The site on this target, an Inhibitor I9 domain-containing protein from Aspergillus, poses a problem of mixed chemistry. Its strands and loops set aliphatic and aromatic side chains among acids, lysines and histidines, so a binder must cover nonpolar surface without burying polar groups unpaired. All structures here are computed, and every effect on binding is a prediction drawn from the modelled interface, not a measurement.

Target sequence: MPTYMIKLKPTATDDDIKAVKDKAVSNGGTITHEYKLIKGFAVEMPEQVTSMSFVEEHPHVEHVELDQTIKI

Starting antibody Fv, heavy and light variable domains: VH: QVQLVQSGAEVKKPGASVKVSCKASGYNIASHATNWVRQATGQGLEWMGGMELVFERTGYAQKFQGRVTMTTNTAISTAYMELSSLRSEDTAVYYCVRLGAEYPGGQRITWLDPWGQGTLVTVSS VL: QSVLTQPPSASGTPGQRVTISCSGSSSNIGSNGASWYQQLPGTAPKLLIYSNNKRPSGVPDRFSGSKSGTSASLAIGGLQSEDEADYYCAAGDVGNGLATVFGGGTRLTVL

Computed backbone of the complex, before any changes:
């Protein structure tokens, strides 16, 4: 199951962050990590999800990146 | 002013390790990725790896995987690169550099600024 | 073998305009911006151009950059003798958000 890193804009509120998380979860995602130093989180998505446009289009989302790194 | 200042030149024997320090001033080292780039004499630039604390990630070029460790001590605004099992072909100038990023239209665009002054590491028997 | 392709050398006369090309792929220049660095002999590289065409403070406006598809270009107008240096292009990589890929460098000679 691929994991995505989702960065929100610095101006996003806690409600905005929750809305983006809820959107990912409603599309079958599981939140795996919440970042400490920026507004953002990691989400594990089902393999049948081939596009993150439903998150990328959200007005408070700044960047979506597939996590291809192996944890050390 | 934004600045990176590196530790001094090192002379090492094959098989030894070297640890280069890189002190940041004028910005919060935790807010940007720090990259390490090396350059052998008369050669081009080679990305070695980087550490990005905001995404809690570290990545190494495959060539150095298993021999390189990058760390950051945020309390003293200092990044470190340690390279082990040194060989003569590791003789190079090692640069730390801040990775800038912006996200126009969701696209991640990066650049390298500022650069440290460089640390010459010479590996000889 | 550099990931990005630059000509190994370029030359011009004072006052002329010189361009340096940089050829990449969809995974680097095509999806990520290009940046350019000047390296004078014995010194660290210095950022000249970021985000394809932006100049940091202190870089003269005779330096300009552009991107077309998977290629980038650096132009140096009003060429001066102090522009004699090595020039590197670079880009991020879509497969690794920490990585930077470099061109092999172009040695510019001012004749």
């Amino acid at each position: 199951m691929p994991t995505y890193m989702i960065k929100l804009k610095p101006t996003a509120t806690d409600d905005d962050i929750k809305a983006v998380k809820d959107k990912a979860v409603s599309n079958g995602g599981t939140i795996t990590h919440e970042y400490k130093l920026i507004k953002g989180f990691a989400v594990e998505m089902p393999e049948q999800v081939t596009s993150m446009s439903f998150v990328e289009e959200h007005p408070h989302v700044e960047h979506v990146e597939l996590d291809q790194t192996i944890k050390i | 002013q934004v600045q990176l200042v590196q530790s001094g030149a090192e002379v090492k024997k094959p098989g030894a390790s070297v640890k280069v320090s890189c002190k940041a001033s004028g910005y919060n080292i935790a807010s940007h990725a720090t990259n390490w780039v090396r350059q052998a004499t008369g050669q081009g630039l080679e990305w070695m790896g980087g550490m990005e604390l905001v995404f809690e990630r570290t990545g190494y070029a495959q060539k150095f995987q298993g021999r390189v460790t990058m760390t950051t001590n945020t309390a003293i605004s200092t990044a470190y690169m340690e390279l082990s099992s040194l060989r003569s072909e590791d003789t190079a100038v090692y640069y730390c550099v801040r990775l800038g990023a912006e996200y126009p239209g969701g696209q991640r665009i990066t650049w390298l600024d500022p650069w440290g002054q460089g640390t010459l590491v010479t590996v000889s028997s | 073998q550099s990931v990005l392709t630059q000509p190994p050398s370029a030359s011009g006369t004072p006052g002329q305009r010189v361009t340096i090309s940089c050829s990449g792929s969809s995974s680097n220049i095509g999806s990520n911006g290009a940046s350019w660095y000047q390296q004078l002999p014995g010194t660290a590289p210095k950022l000249l151009i970021y985000s394809n065409n932006k100049r940091p403070s202190g870089v003269p406006d005779r330096f300009s950059g552009s991107k077309s598809g998977t290629s980038a270009s650096l132009a140096i107008g009003g060429l001066q003798s102090e522009d004699e240096a090595d020039y590197y292009c670079a880009a991020g990589d879509v497969g690794n958000g920490l990585a930077t890929v470099f061109g092999g460098g172009t040695r510019l000679t001012v004749l």

Numbering runs sequentially along each chain and follows no antibody scheme. At the start, heavy CDR-H2 supplies most contacts, through Val54, Phe55, Glu56 and Arg57, while CDR-H3 and light CDR-L3 also reach the target. Each trial is compared with the parent sequence, meaning the best design up to that point.

In this binder, heavy Arg57 to Gly with heavy Gly106 to Ala is predicted to reduce binding. In the parent, heavy Arg57 forms a salt bridge with target Glu65, and the backbone of heavy Gly106 hydrogen bonds to target His63. The variant cannot be placed with confidence. Glycine cannot pair with a carboxylate as arginine does, a plausible cost, but the alanine may also contribute. Neither mutation is kept.

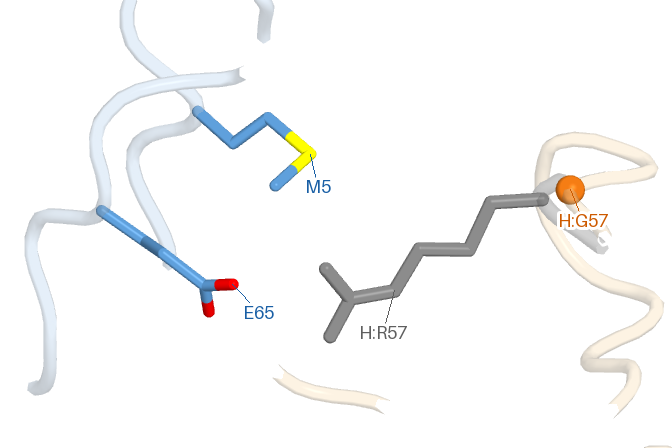
Heavy Arg57 to Gly near target Met5 and Glu65, with the variant laid onto the parent's pose, the old side chain gray, the new one orange and target residues blue. The close-ups each come from a single predicted structure, whose polar contacts are dashed; some don't hold up in repeat predictions, and the text doesn't count them.

Introduced together, heavy Phe55 to Pro and heavy Tyr103 to Thr give a predicted affinity that is compromised. Heavy Phe55 lies against target Met5, Lys7, Tyr35 and Ile38, while heavy Tyr103, in CDR-H3, covers target Lys7, Glu62 and His63. No reliable pose emerges for the variant. Two broad rings give way to small side chains, and proline also constrains the backbone, so either change could be responsible. The parent stands.

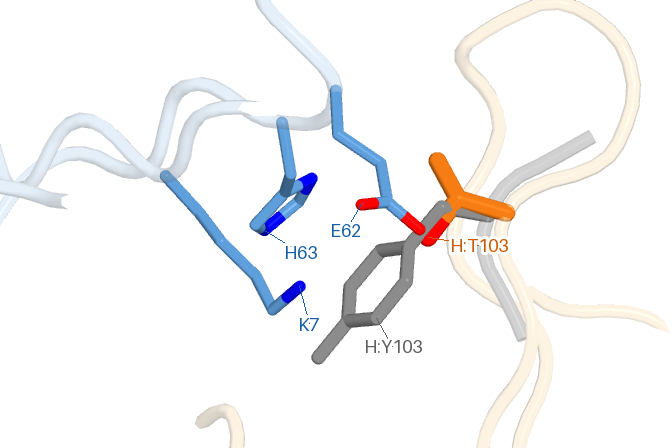
Heavy Tyr103 to Thr, laid onto the parent's pose, with target Lys7, Glu62 and His63.

One would expect the variant with heavy Glu56 to Gln and heavy Gly106 to Asn to bind more weakly than the parent sequence. Heavy Glu56 originally rests against target His33 and hydrogen bonds to it, and heavy Gly106 bonds to target His63. The new complex is too uncertain to assign contacts. An amide may be a poorer partner for histidine than a carboxylate, or asparagine may fit badly in CDR-H3. Both mutations are dropped.

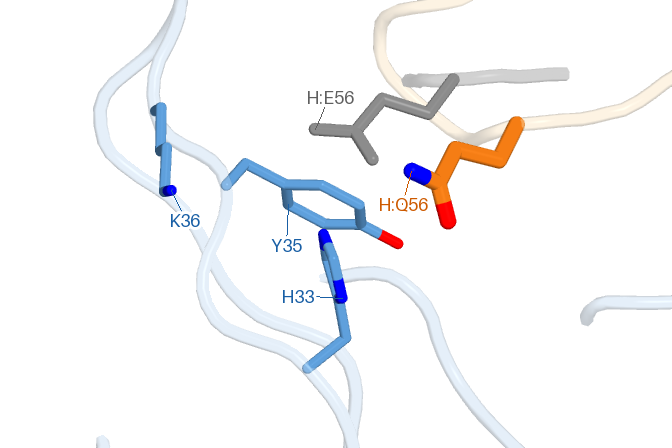
Heavy Glu56 to Gln with target His33, Tyr35 and Lys36.

The variant with heavy Ala30 to Leu and heavy Val54 to Gly should, by prediction, bind more tightly than the parent sequence. In CDR-H1, alanine only grazes target Leu37, whereas leucine packs against it. Heavy Val54 had covered target Leu37 and Ile38, and the glycine merely brushes target Tyr35 and Ile38. The pose shifts: heavy Tyr103 leaves target Lys7 and Glu62 to contact and hydrogen bond with target Glu65, heavy Arg108 also meets that glutamate, and heavy Gly106 loses its bond to target His63.

Leucine seems to take over the nonpolar contact while glycine makes room for the shift, although their contributions cannot be separated. Both mutations enter the parent sequence.

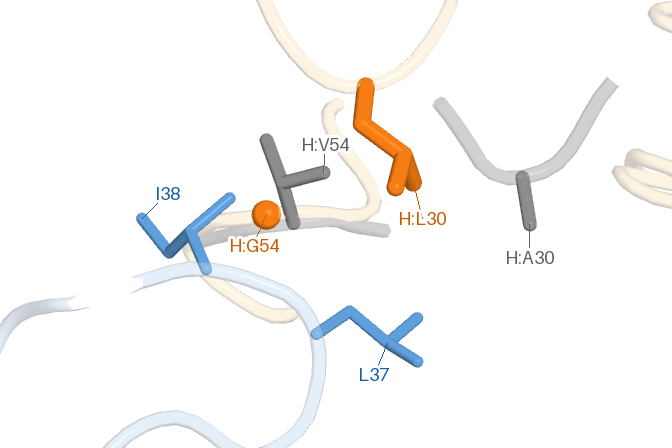
Heavy Val54 to Gly and heavy Ala30 to Leu with target Leu37 and Ile38.

Heavy Gly54 to Val combined with heavy Tyr103 to Leu is predicted to fall far below the parent sequence. The parent's glycine scarcely meets target Tyr35 and Ile38, while its tyrosine lies on target His63 and Glu65 and hydrogen bonds to the latter. The variant has no dependable pose. Leucine lacks both ring and hydroxyl, and the restored valine may crowd the shifted interface. Neither is carried forward.

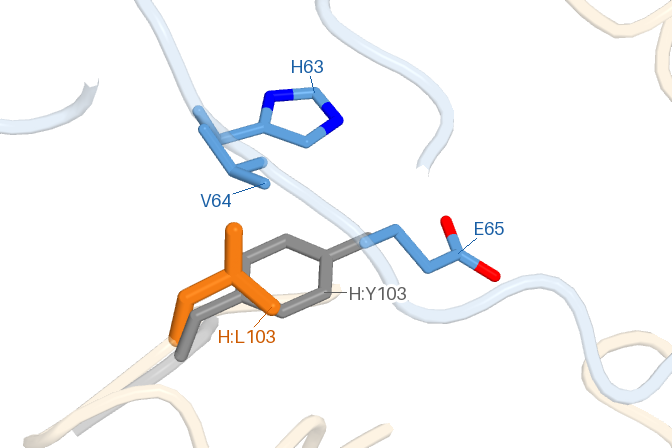
Heavy Tyr103 to Leu, laid onto the parent's pose, with target His63, Val64 and Glu65.

For light Val94 to Asn, predicted binding is about steady. This CDR-L3 residue makes only a glancing contact with target Gln68 as either valine or asparagine. So marginal a contact probably cares little whether the side chain is polar. The parent retains valine.

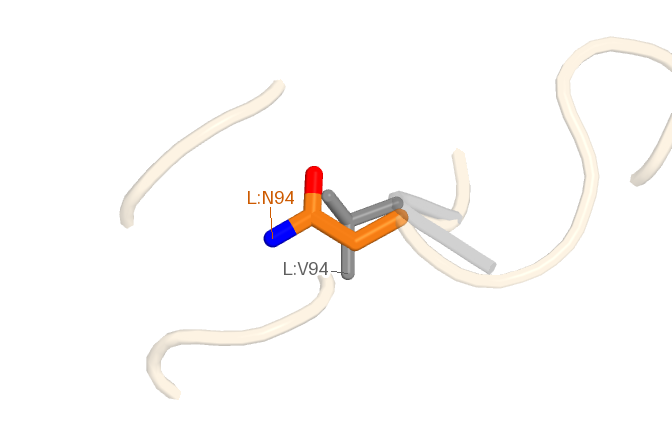
Light Val94 to Asn, with the old binder laid onto the new pose and no target residue near enough to draw.

In this binder, heavy Thr58 to Val does not appreciably alter predicted binding. In CDR-H2, threonine skims target Ile70 and Ile72, whereas valine packs against both and forms a main-chain hydrogen bond with target Ile70. Meanwhile heavy Tyr103 and Arg108 lose contacts with target Glu65 and gain them with target Glu62 and His63, respectively, and heavy Gly106 regains its bond to target His63. A methyl suits isoleucines better than a hydroxyl does, but the rearrangement may cancel that gain. Threonine stays.

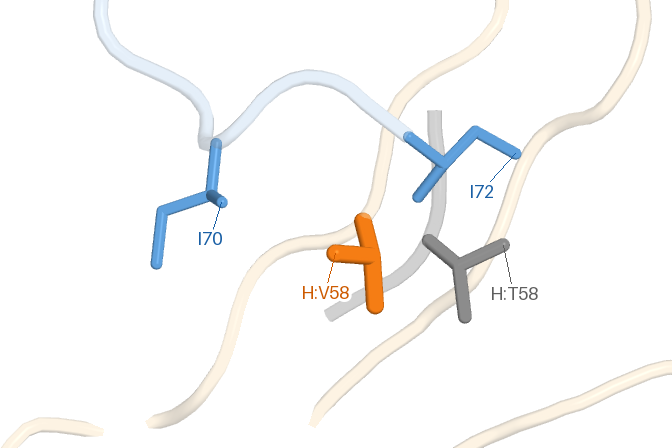
Heavy Thr58 to Val with target Ile70 and Ile72.

Introduced together, heavy Thr58 to Trp and heavy Arg108 to His give a computed affinity that is severely compromised. The threonine has only a faint contact with target Ile70 and Ile72, but the arginine lies against target Glu65 and forms a salt bridge with it. The variant's placement is unresolved. Histidine is shorter and mostly uncharged, so probably cannot sustain that bridge, and tryptophan may be too bulky for its position. The pair is discarded.

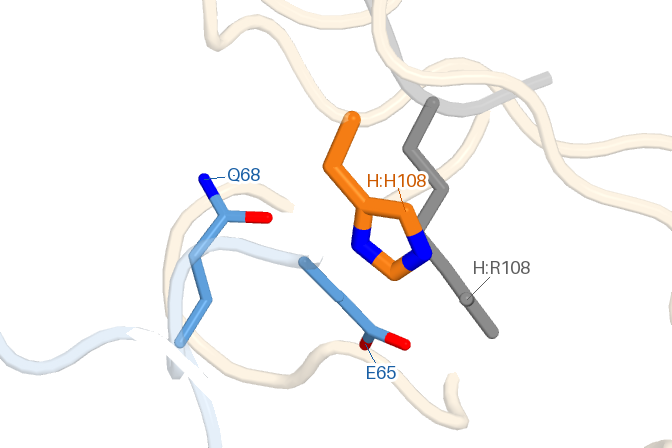
Heavy Arg108 to His with target Glu65 and Gln68.

One would expect the variant with heavy Arg57 to Leu and light Asn96 to Tyr to bind far more weakly than the parent sequence. Heavy Arg57 pairs with target Glu65 and contacts target Thr69, which light Asn96 just reaches. No trustworthy complex is obtained. Both replacements of this arginine remove its charge and accompany a loss, suggesting that the salt bridge matters, though each comes with a second mutation. The parent is unchanged.

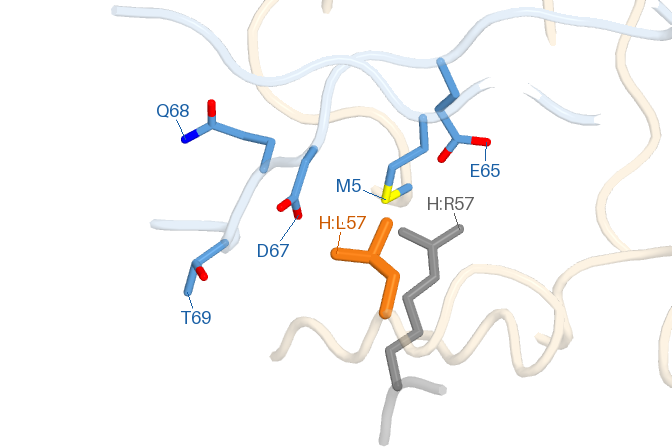
Heavy Arg57 to Leu with target Met5, Glu65, Asp67, Gln68 and Thr69.

The variant with heavy Tyr103 to Leu alone should, as modelled, bind less tightly than the parent sequence. Tyrosine contacts target His63 and Glu65 and hydrogen bonds to the glutamate. Leucine packs against target Val64 and Glu65 without that bond, while heavy Phe55 picks up target His63. An aliphatic chain appears to suit this polar patch less well than a phenol. The loss is smaller than when heavy Gly54 to Val accompanies it, implying that valine carries its own cost in this background. Tyrosine is retained.

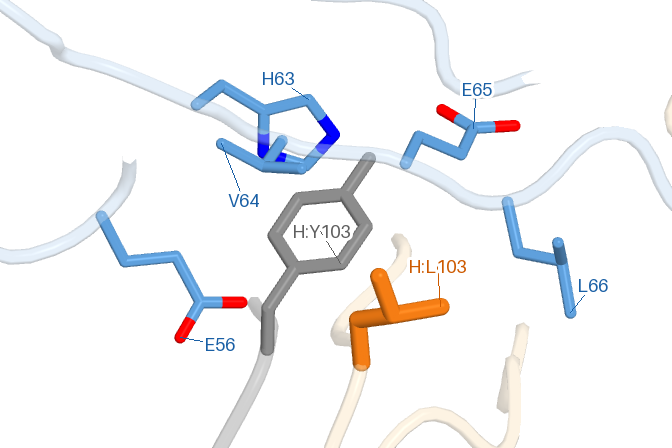
Heavy Tyr103 to Leu with target Glu56, His63, Val64, Glu65 and Leu66.

Heavy Gly106 to Ser is predicted to outperform the parent sequence. The glycine has no persistent target contact in this parent, whereas the serine hydrogen bonds through its backbone to target Glu56, on the helix. Light Val94 now settles against target Gln68, and heavy Tyr103 loses its hydrogen bond to target Glu65, so that bond appears dispensable. A small polar side chain may steady the loop beside the acid. Alanine and asparagine were tried only in pairs on the starting pose, so they are not direct comparisons. Serine joins the parent sequence.

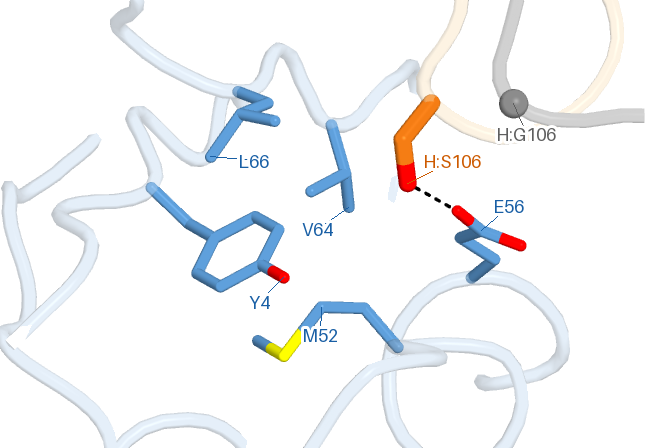
Heavy Gly106 to Ser with target Tyr4, Met52, Glu56, Val64 and Leu66.

For heavy Gly100 to Ser with light Asn32 to Gln, predicted binding is lower. Neither position, in CDR-H3 and CDR-L1 respectively, holds a lasting target contact before or after. Light Val94 loses its packing against target Gln68, but a like-charge approach between heavy Glu52 and target Glu65 also disappears. These contacts do not clearly explain the result, and the pair is not adopted.

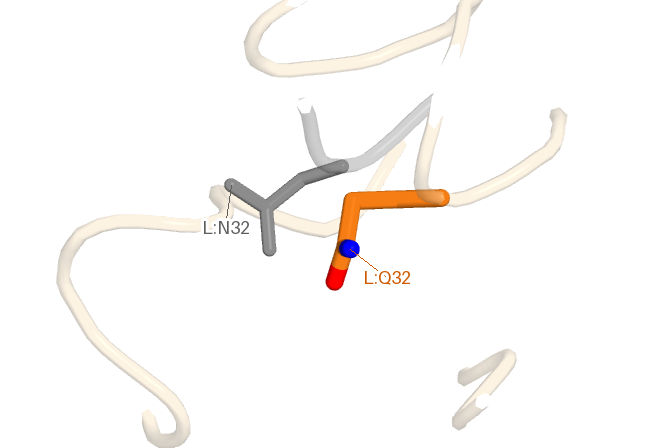
Light Asn32 to Gln, with no target residue near enough to draw.

In this binder, heavy Gln107 to Arg with light Asn32 to Gln is predicted to boost binding. Neither the old nor the new residues touch the target consistently, so contacts offer no explanation. Added positive charge in CDR-H3 might complement the target's acids at a distance, but the arginine is never tested alone. Since light Gln32 is tolerated here, heavy Ser100 becomes the likelier cause of the previous loss. Both mutations are carried forward.

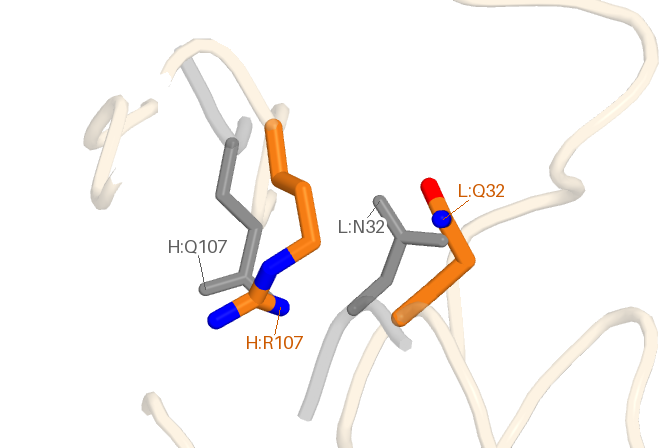
Heavy Gln107 to Arg and light Asn32 to Gln, with no target residue near enough to draw.

Introduced together, heavy Thr58 to Val and heavy Gly100 to Ser give a predicted affinity that is greatly compromised. Threonine has no stable contact in this parent, while valine again makes a main-chain bond with target Ile70 and packs against target Ile72. Position 100 stays out of contact. However, heavy Tyr103 comes away from target Glu65, and heavy Ser106 loses its hydrogen bond to target Glu56 and its packing against target Val64. Valine was neutral in an earlier parent, so CDR-H3 may need the conformational freedom of glycine, though valine could share the blame. Neither is kept.

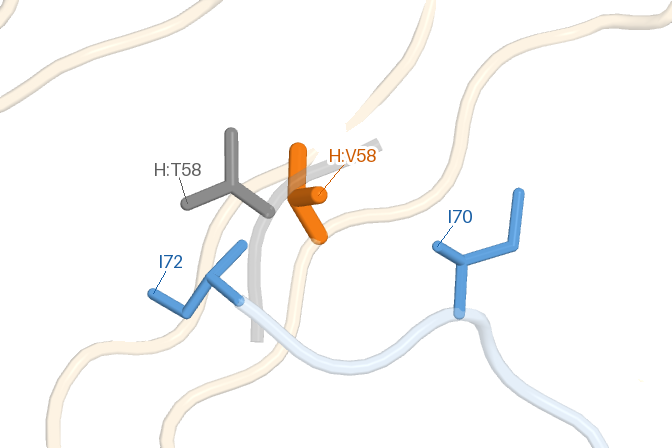
Heavy Thr58 to Val with target Ile70 and Ile72.

One would expect the variant with heavy Leu53 to Ile and heavy Tyr103 to Ser to bind much more weakly than the parent sequence. In CDR-H2, leucine and isoleucine alike only graze target Leu37. Serine trades the tyrosine's packing against target His63 and Glu65 for a hydrogen bond to the histidine, and the backbone of heavy Ser31 gains a bond to target Lys7. These bonds probably fail to replace the ring's surface, although branching at position 53 could also disturb its loop. Both mutations are set aside.

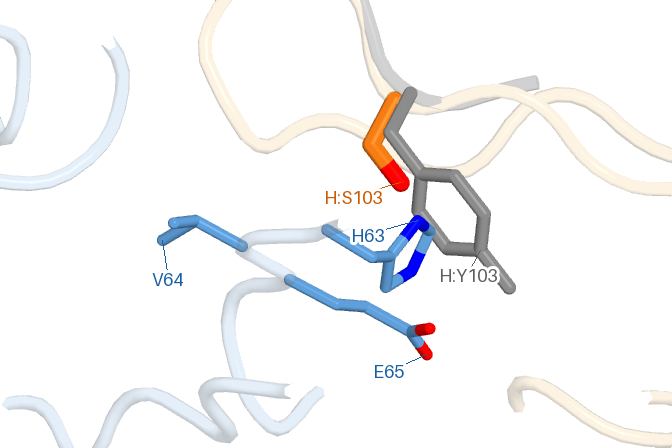
Heavy Tyr103 to Ser with target His63, Val64 and Glu65.

The best design overall carries heavy Ala30 to Leu, Val54 to Gly, Gly106 to Ser and Gln107 to Arg, together with light Asn32 to Gln. It is predicted to bind far better than the starting design, and its interface is modelled with confidence.

Final sequence: VH: QVQLVQSGAEVKKPGASVKVSCKASGYNILSHATNWVRQATGQGLEWMGGMELGFERTGYAQKFQGRVTMTTNTAISTAYMELSSLRSEDTAVYYCVRLGAEYPGSRRITWLDPWGQGTLVTVSS VL: QSVLTQPPSASGTPGQRVTISCSGSSSNIGSQGASWYQQLPGTAPKLLIYSNNKRPSGVPDRFSGSKSGTSASLAIGGLQSEDEADYYCAAGDVGNGLATVFGGGTRLTVL

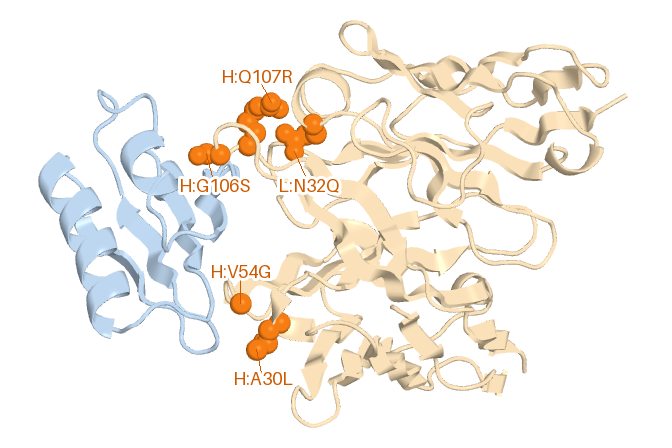
The whole final complex, with the target pale blue, the binder pale orange and side chains that differ from the start shown as orange spheres.

The predictions favor nonpolar cover for the target's hydrophobic patch: heavy Leu30 on target Leu37, with glycine at heavy 54, and the ring of heavy Phe55 across target Met5, Lys7, Tyr35 and Ile38. Alongside, the acidic heavy Glu56 hydrogen bonds to target His33 and the backbone of target Lys36. Target Glu65 appears to want long cationic partners, supplied by heavy Arg57 and Arg108, with the aromatic heavy Tyr103 spanning it and target His63. A small polar residue suits heavy 106, where serine contacts target Tyr4 and Val64 and hydrogen bonds to target Glu56 and the main chain of target Leu66. At the rim, light Val94 meets target Gln68, and light Gly95 makes a main-chain bond with target Ile70.

The predictions disfavor replacing heavy Tyr103 with a nonaromatic residue. On the weaker evidence of paired mutations, they also disfavor losing heavy Phe55, neutralizing heavy Glu56, Arg57 or Arg108, and adding a side chain at heavy Gly54 or Gly100. Extra contacts with target Ile70 and Ile72 bring no predicted gain when CDR-H3 loses its own.